Engineer: What is the target?

Analyst: Thioredoxin domain-containing protein 17 from Trichoplax, or possibly one domain of it.

Engineer: Here is the target sequence: MARLAVVGLKELLQVIAENKSRYTTIFVKYYGDYDDHGLSWCPDCVKAEPIIDKIFSELKDNVLLVSCAVGDRPKWKDQENEFRKHEIIQLKSIPTLIEWGTVRYFT

And the starting binder, a nanobody numbered sequentially along its chain: QVQLVESGGGLVQAGGSLRLSCAASGFTISNYPMAWYRQAPGKEREWVAAITISGDIKRYADSVKGRFTISRDNAKNTVYLQMNSLKPEDTAVYYCNVRTYTPDGSIEDYWGQGTQVTVSA

Predicted starting complex, target first:
Amino acid sequence: MARLAVVGLKELLQVIAENKSRYTTIFVKYYGDYDDHGLSWCPDCVKAEPIIDKIFSELKDNVLLVSCAVGDRPKWKDQENEFRKHEIIQLKSIPTLIEWGTVRYFT
Amino acid sequence: QVQLVESGGGLVQAGGSLRLSCAASGFTISNYPMAWYRQAPGKEREWVAAITISGDIKRYADSVKGRFTISRDNAKNTVYLQMNSLKPEDTAVYYCNVRTYTPDGSIEDYWGQGTQVTVSA
């Protein structure tokens, strides 16, 4: 199982395009960005992080987890946030874990 | 009792390397983000690097990017800072930090006592 981290939609789409032929399954974890101490401004994201980490540590080598920051708190609260507006992603809440290319959500 | 103990500091010539360690006790680091700070004489403490709970994401101050690497070993309850290509301006006391949310949503910081790093020209 492999892990990558990106900030924002442009980096997310680039990483997925670069890796989709290498992995049979790509998951994306959307979360509120970290402060200088490595703590997400999103308390629910902080609580979920070790749970998600444990689940993914047990997965096979053909799985990729992409951790995608959606912005700081002001950017996330803005209804014009690129992840909220995206035609397909249409992100409603964080943390959100999905399998890319499906409608399966894991929260 | 929460305790963070830094080690691995010392005197090194410019261009050299050091590896700092931060041993934690009284809690397990596996559920907490960890960070390194430093404080040069006469200056305020400044952030250097941070690593997320999972270790997936590492962040660095611009002044150390490409030279320093933060890592964690949850089995040893220890965080590391590998410092390469050291410069005299890296001279400081280096501190380990853990930050968390309390049950009521407040933020708390815990600090170690620090380890001295001195880089000679």
């Amino acid at each position: 199982m492999a892990r990558l981290a990106v900030v924002g939609l442009k980096e997310l789409l680039q990483v997925i395009a670069e890796n989709k032929s290498r992995y049979t399954t790509i998951f994306v974890k959307y979360y509120g960005d970290y402060d200088d101490h490595g703590l997400s401004w999103c308390p629910d994201c902080v609580k979920a992080e070790p749970i998600i980490d444990k689940i993914f540590s047990e997965l096979k080598d053909n799985v990729l987890l992409v951790s995608c920051a959606v912005g700081d708190r002001p950017k996330w609260k803005d209804q014009e946030n690129e992840f909220r507006k995206h035609e397909i992603i249409q992100l409603k809440s964080i943390p959100t874990l999905i399998e890319w290319g499906t409608v399966r959500y894991f929260t | 009792q929460v305790q963070l103990v830094e080690s691995g500091g010392g005197l090194v010539q410019a261009g050299g390397s050091l590896r700092l360690s931060c041993a934690a006790s009284g809690f397990t680091i596996s559920n907490y983000p960890m960070a390194w700070y430093r404080q040069a004489p006469g200056k305020e403490r400044e952030w250097v690097a941070a690593i997320t709970i999972s270790g997936d994401i590492k962040r660095y101050a611009d002044s150390v990017k490409g030279r320093f690497t933060i890592s964690r070993d949850n089995a040893k309850n220890t965080v590391y800072l590998q410092m390469n290509s050291l410069k005299p301006e890296d001279t400081a006391v280096y501190y380990c930090n853990v930050r968390t949310y309390t049950p009521d949503g407040s933020i708390e910081d815990y600090w170690g006592q620090g380890t001295q790093v001195t880089v000679s020209a």

Which site are we discussing?

Analyst: The target's loop from Tyr34 to Cys42, with neighbouring helix residues such as Pro43, Glu49 and Arg73 and strand residues such as Arg3 and Lys29. All structures and outcomes here are computed, so experiments could tell a different story. The starting design, our first running best, has no reliable placement on the target.

Engineer: The first round puts phenylalanine in place of Tyr101, in the binder's CDR3. Would you keep it or drop it?

Analyst: Drop it; predicted binding suffers. The ring loses its hydroxyl, but neither version docks convincingly, so contacts cannot say why that matters.

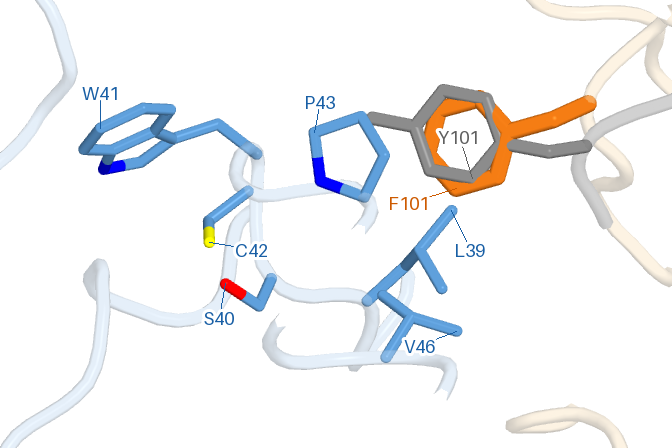
Phenylalanine in place of binder Tyr101 near target Leu39, Trp41 and Pro43, with the old side chain gray, the new one orange and target residues blue. These views use one predicted model apiece and draw its polar contacts as dashes; the description keeps to bonds found in a majority of the models.

Engineer: With glycine in place of Pro33 in CDR1 and lysine in place of Ser54 in CDR2, is the binder stronger or weaker?

Analyst: Weaker, by prediction. Glycine frees the backbone and lysine adds a long, positive side chain, but the pose stays uncertain and neither can be singled out.

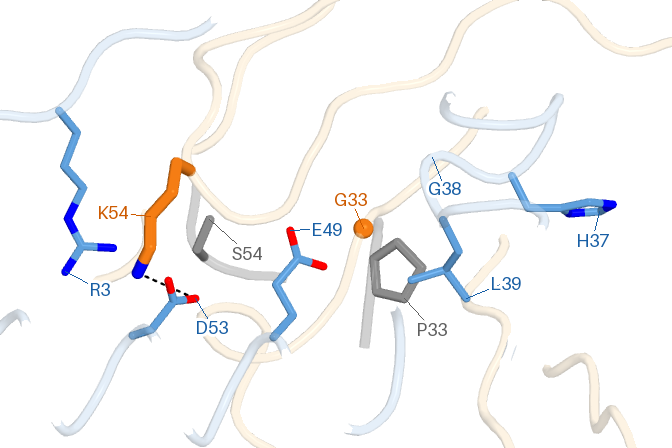
Glycine in place of binder Pro33 and lysine in place of Ser54, with target His37, Leu39 and Glu49.

Engineer: Suppose it were built with isoleucine in place of Thr52 and alanine in place of Ile57, both in CDR2. Would it beat the running best?

Analyst: Probably not; it is expected to fall short. One position gains hydrophobic bulk and the other sheds it, with no dependable contacts to explain the result.

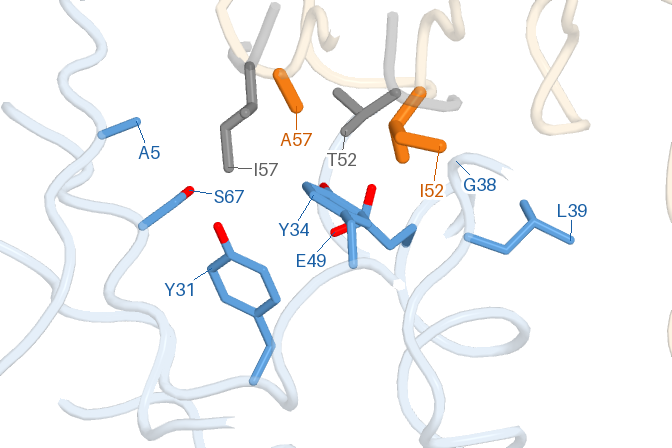
Isoleucine in place of binder Thr52 and alanine in place of Ile57, with target Tyr34, Gly38 and Glu49.

Engineer: Is binding tighter or looser with glutamate in place of Tyr101?

Analyst: Looser, as modelled. An aromatic ring gives way to a negative charge, and the binder still finds no settled position.

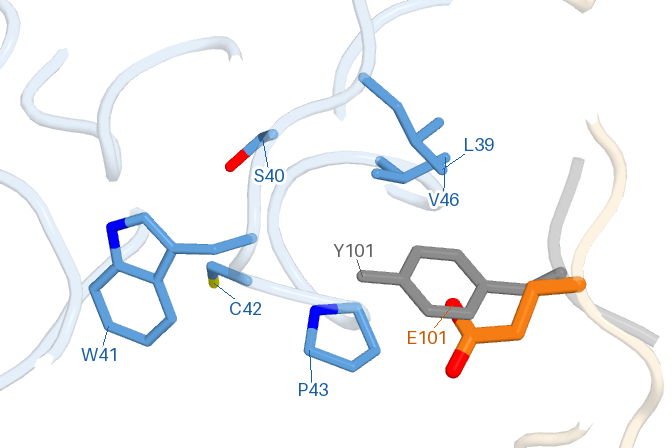
Glutamate in place of binder Tyr101, with target Leu39, Trp41 and Pro43.

Engineer: Were it to carry asparagine in place of Arg99, in CDR3, how would it fare?

Analyst: Likely worse than the running best, the predictions say. The side chain becomes shorter and neutral, but I cannot point to a lost interaction without a trustworthy pose.

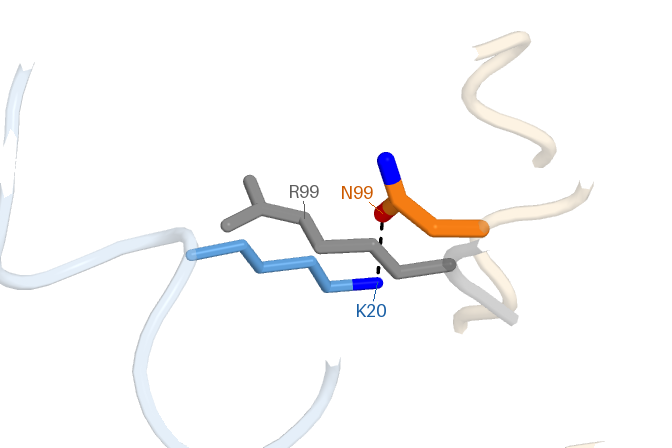
Asparagine in place of binder Arg99, with target Lys20 and the old binder laid onto the new pose.

Engineer: Keep or drop serine in place of Tyr101?

Analyst: Drop it; computed binding declines. Serine offers a hydroxyl without the ring, and the docking remains unresolved.

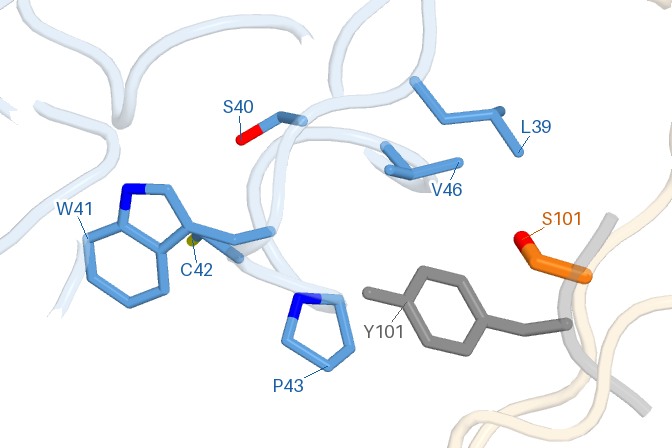
Serine in place of binder Tyr101, with target Ser40, Trp41 and Pro43.

Engineer: Does isoleucine in place of Tyr101 make a stronger or weaker binder?

Analyst: A weaker one is predicted, again without a clear pose. Aromatic, acidic, small polar and branched hydrophobic replacements have now all trailed tyrosine. We still start from the original sequence.

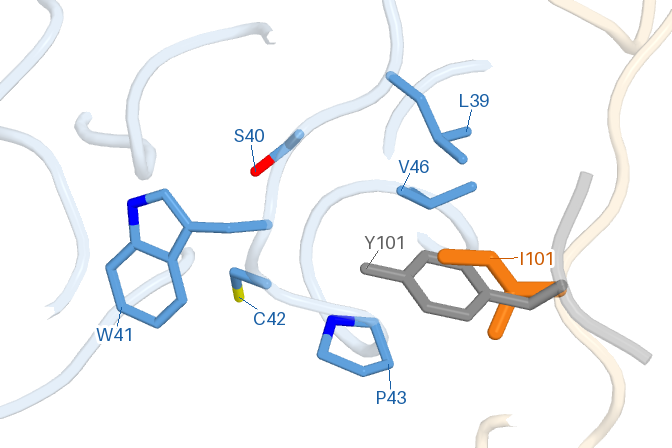
Isoleucine in place of binder Tyr101, with target Leu39, Pro43 and Val46.

Engineer: Would leucine in place of Ala35 in CDR1, with phenylalanine in place of Arg59 in CDR2, beat the running best?

Analyst: Probably not; the pair is modelled to fall short. Both add hydrophobic surface, but with the placement in doubt, the cause is unclear.

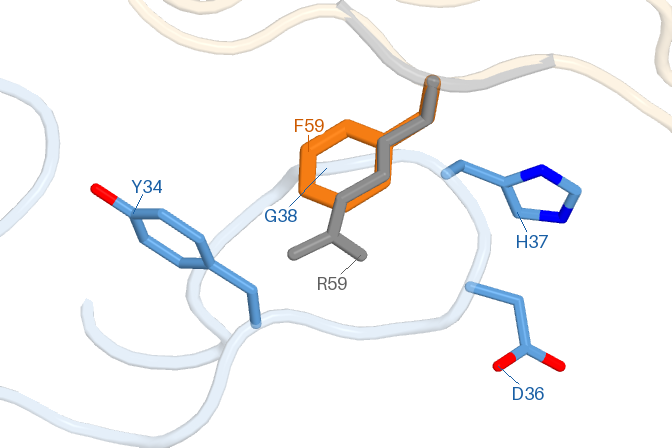
Phenylalanine in place of binder Arg59, with target Tyr34, Asp36 and His37 and the old binder laid onto the new pose.

Engineer: What about arginine in place of Tyr101 and tyrosine in place of Gly105, both in CDR3: tighter or looser?

Analyst: Tighter, by prediction, and this becomes the running best. A credible pose appears. The binder's Arg101 lies against target Leu39, Trp41 and Pro43 and hydrogen bonds to the backbone of Ser40. Its Tyr105 rests on target Trp41, Pro43 and Arg73.

Arginine plausibly suits this patch because its long stem can cover hydrophobic groups while its tip donates hydrogen bonds. Tyrosine supplies a broad ring where glycine had no side chain. They arrive together, so neither gets sole credit.

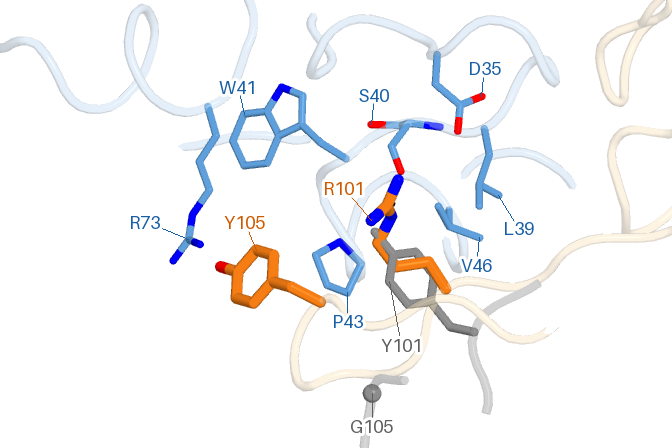
Arginine in place of binder Tyr101 and tyrosine in place of Gly105, with target Leu39, Ser40, Trp41, Pro43 and Arg73.

Engineer: How would that design fare with valine in place of Met34, in CDR1?

Analyst: Likely better, according to the model, so valine is carried forward. Methionine only grazed target His37, and valine makes no lasting contact. Elsewhere, the binder's Arg101 gains a hydrogen bond to the backbone of target Trp41, while its Arg99 loses a salt bridge to target Asp35. This position usually faces into the nanobody's core, so I infer an indirect effect on how the loops sit.

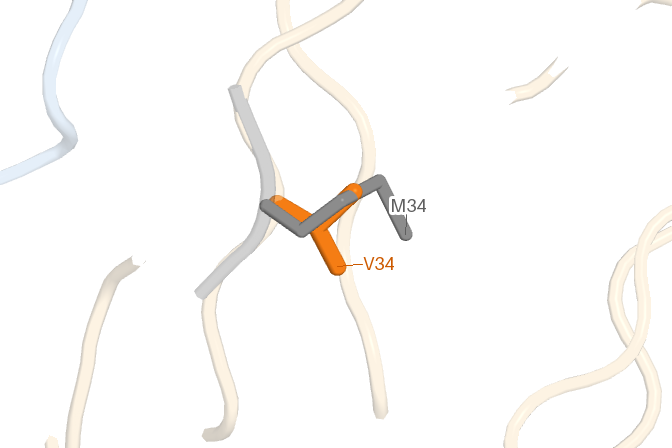
Valine in place of binder Met34, with no target residue close enough to be drawn.

Engineer: Would you keep lysine in place of Arg59?

Analyst: Either way; predicted binding hardly shifts, so arginine stays. Both hydrogen bond to the backbone of target Asp35, and lysine also leans on Asp36. Target His37 gains contact with binder Pro33 and loses it with binder Tyr37. Either positive side chain seems able to serve this acidic stretch.

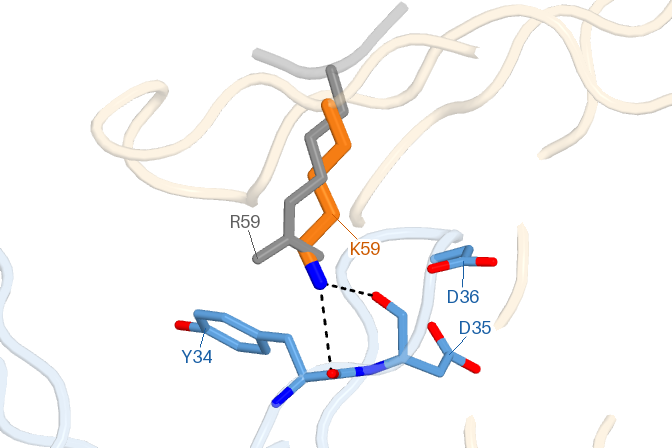
Lysine in place of binder Arg59, with target Tyr34, Asp35 and Asp36.

Engineer: Stronger or weaker with aspartate in place of Arg101?

Analyst: Far weaker in the prediction, and arginine stays. It covered target Leu39, Trp41 and Pro43 and bonded to the backbone of Ser40 and Trp41; with aspartate, the binder no longer docks reliably. Aspartate is presumably too short to span that surface, and it cannot donate hydrogen bonds to backbone carbonyls. This single replacement shows that position 101 matters even with Tyr105 present.

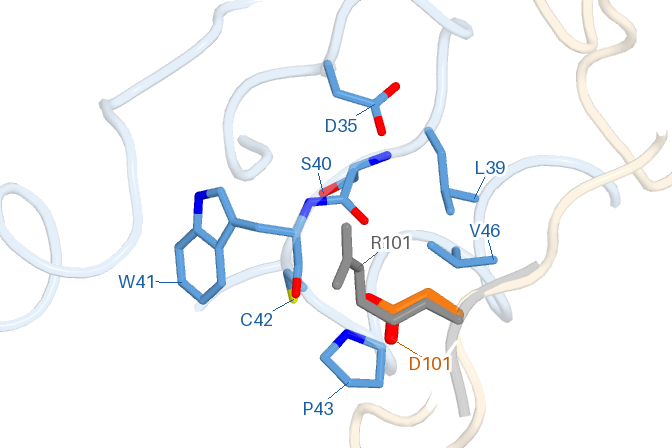
Aspartate in place of binder Arg101, laid onto the earlier design's pose, with target Asp35, Leu39, Ser40, Trp41 and Pro43.

Engineer: If it were built with alanine in place of Pro33, would it beat the running best?

Analyst: Most likely yes, going by the predictions, and we carry it forward. Proline sat against target Gly38 and Leu39, and alanine retains Leu39. The binder's Ser54 now meets target Glu49, hydrogen bonding through both backbone and side chain. Contacts fall away between binder Tyr37 and target His37, and between binder Asp56 and target Arg3.

Removing the proline ring may let CDR2 settle against the helix. Glycine here was part of a losing pair earlier, on a different background, so I would not conclude that smaller is always better.

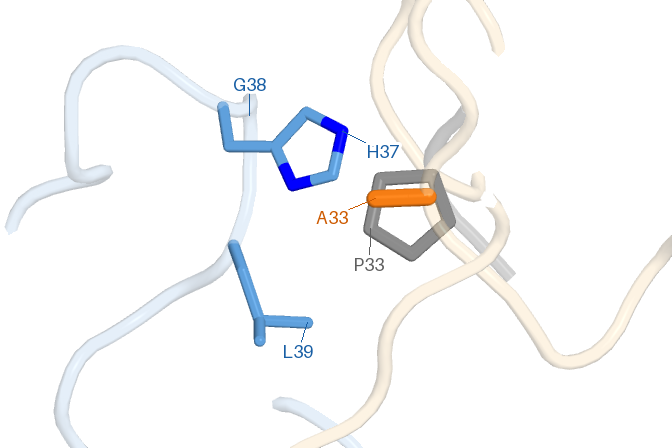
Alanine in place of binder Pro33, with target His37, Gly38 and Leu39.

Engineer: Tighter or looser with isoleucine in place of Asn31, in CDR1, and alanine in place of Arg101?

Analyst: Much looser, as computed, and neither is kept. Isoleucine makes fuller contact with target Pro50 than asparagine did, and binder Trp47 reaches target Asp36. But in the running best, Arg101 forms a salt bridge with target Asp35, bonds to the Ser40 backbone and covers Trp41 and Pro43, whereas alanine merely brushes Leu39 and Val46. Binder Arg99 also loses target Leu39, and binder Tyr105 loses target Trp41.

Losing arginine is the likelier cause, given the aspartate result, though isoleucine is not tested alone.

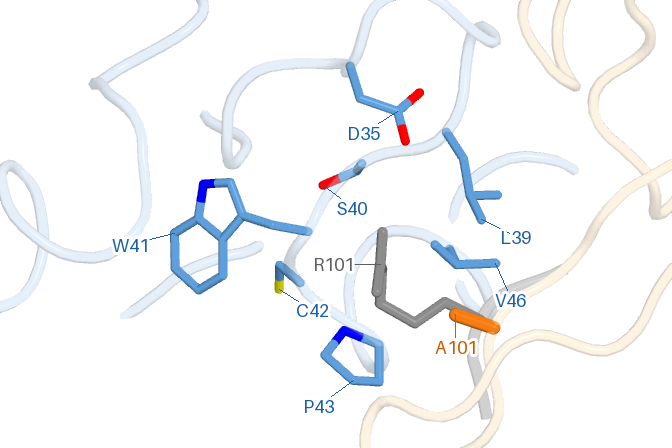
Alanine in place of binder Arg101, with target Asp35, Leu39, Trp41, Pro43 and Val46.

Engineer: How would it fare with glycine in place of Ala50 and valine in place of Ile57, both in CDR2?

Analyst: Likely better in the model, making this the running best. Alanine pressed on target His37, while glycine only skims Asp36 and His37. Valine keeps isoleucine's contact with target Tyr34. The binder's framework Trp47 now rests against target Asp36 and hydrogen bonds to its backbone, and the backbone of binder Ile53 bonds to target Glu49. Binder Arg101 gives up its salt bridge to target Asp35.

Trimming these side chains may let the target's loop fit more closely, but their contributions cannot be separated.

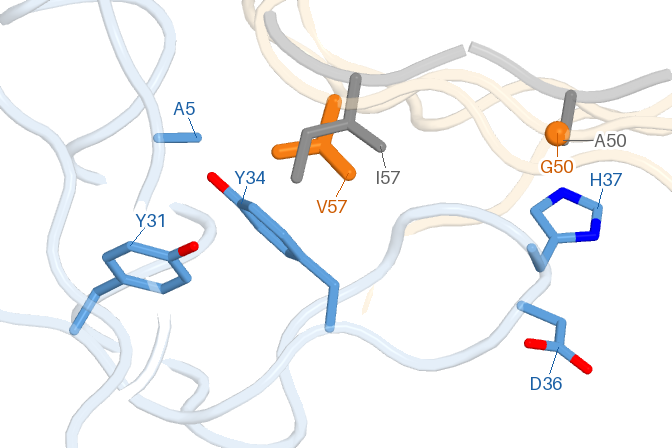
Glycine in place of binder Ala50 and valine in place of Ile57, with target Tyr34, Asp36 and His37.

Engineer: Keep or drop glutamate in place of Asp56 in CDR2, with leucine in place of Ile107 in CDR3?

Analyst: Either way; predicted binding is about level, so the running best stands. Aspartate forms a salt bridge with target Arg3. The longer glutamate pairs with target Lys29 instead, hydrogen bonds to Tyr34 and Ser67, and lies against Tyr34. It also approaches the target's negative Glu49, which may offset those gains. Either residue at 107 has only glancing contact with target Leu39.

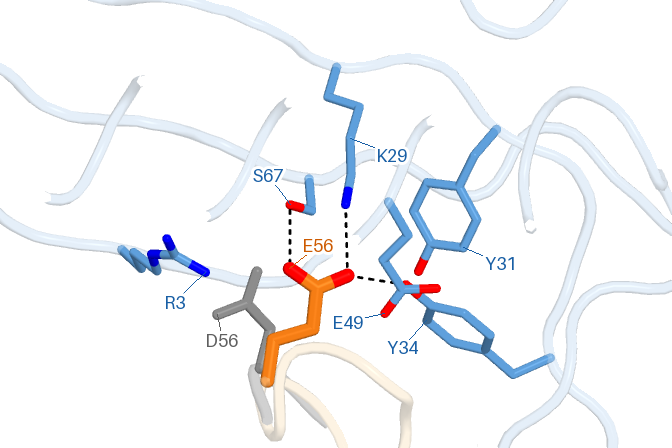
Glutamate in place of binder Asp56, with target Arg3, Lys29, Tyr34, Glu49 and Ser67.

Engineer: Stronger or weaker with glycine in place of Ser30, in CDR1, and leucine in place of Ile107?

Analyst: Neither; it is predicted to be about on par, and the running best is unchanged. Binder position 30 just brushes target Pro50 before and after, as 107 does target Leu39. Both seem too peripheral for these modest changes to matter.

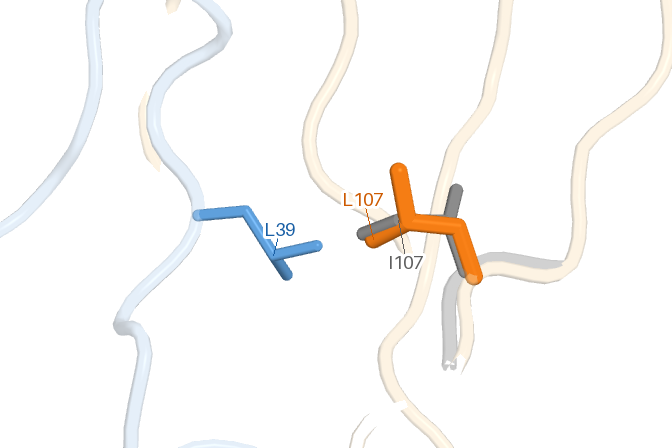
Leucine in place of binder Ile107, with target Leu39.

Engineer: Which design is best overall?

Analyst: The one carrying Ala33, Val34, Gly50, Val57, Arg101 and Tyr105. It is predicted to bind far better than the start, with moderate confidence in the interface.

Its sequence is: QVQLVESGGGLVQAGGSLRLSCAASGFTISNYAVAWYRQAPGKEREWVAGITISGDVKRYADSVKGRFTISRDNAKNTVYLQMNSLKPEDTAVYYCNVRTRTPDYSIEDYWGQGTQVTVSA

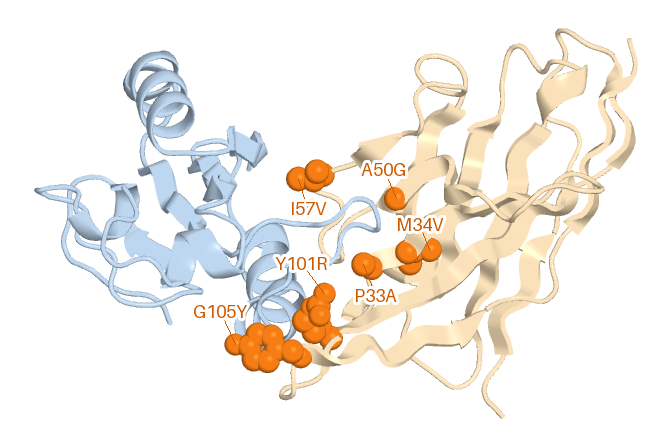
The whole final complex, with the target pale blue, the binder pale orange and side chains that differ from the start as orange spheres.

Engineer: So what does this target want from a binder?

Analyst: The predictions favor a long hydrogen bond donor at binder position 101, with an aromatic ring at 105, together covering the target's Trp41 and Pro43. Arginine has the clearest support at 101, and its packing and backbone bonds appear more important than a salt bridge to target Asp35.

Along the target's loop from Tyr34 to Leu39, they favor compact binder residues: Ala33, Gly50 and Val57, with Val34 behind them. The binder's Ala35, Asn97 and Arg99 surround target His37, and its Trp47 holds target Asp36. At the helix, the binder's hydrophobic Ile53 covers target Val46 and Pro50 and joins its polar Ser54 in bonding to target Glu49. An acid at binder position 56 finds a positive partner on the target's strands.

Above all, the predictions argue against a short or acidic side chain at binder position 101, and they show little to gain from conservative replacements at 30, 56, 59 or 107.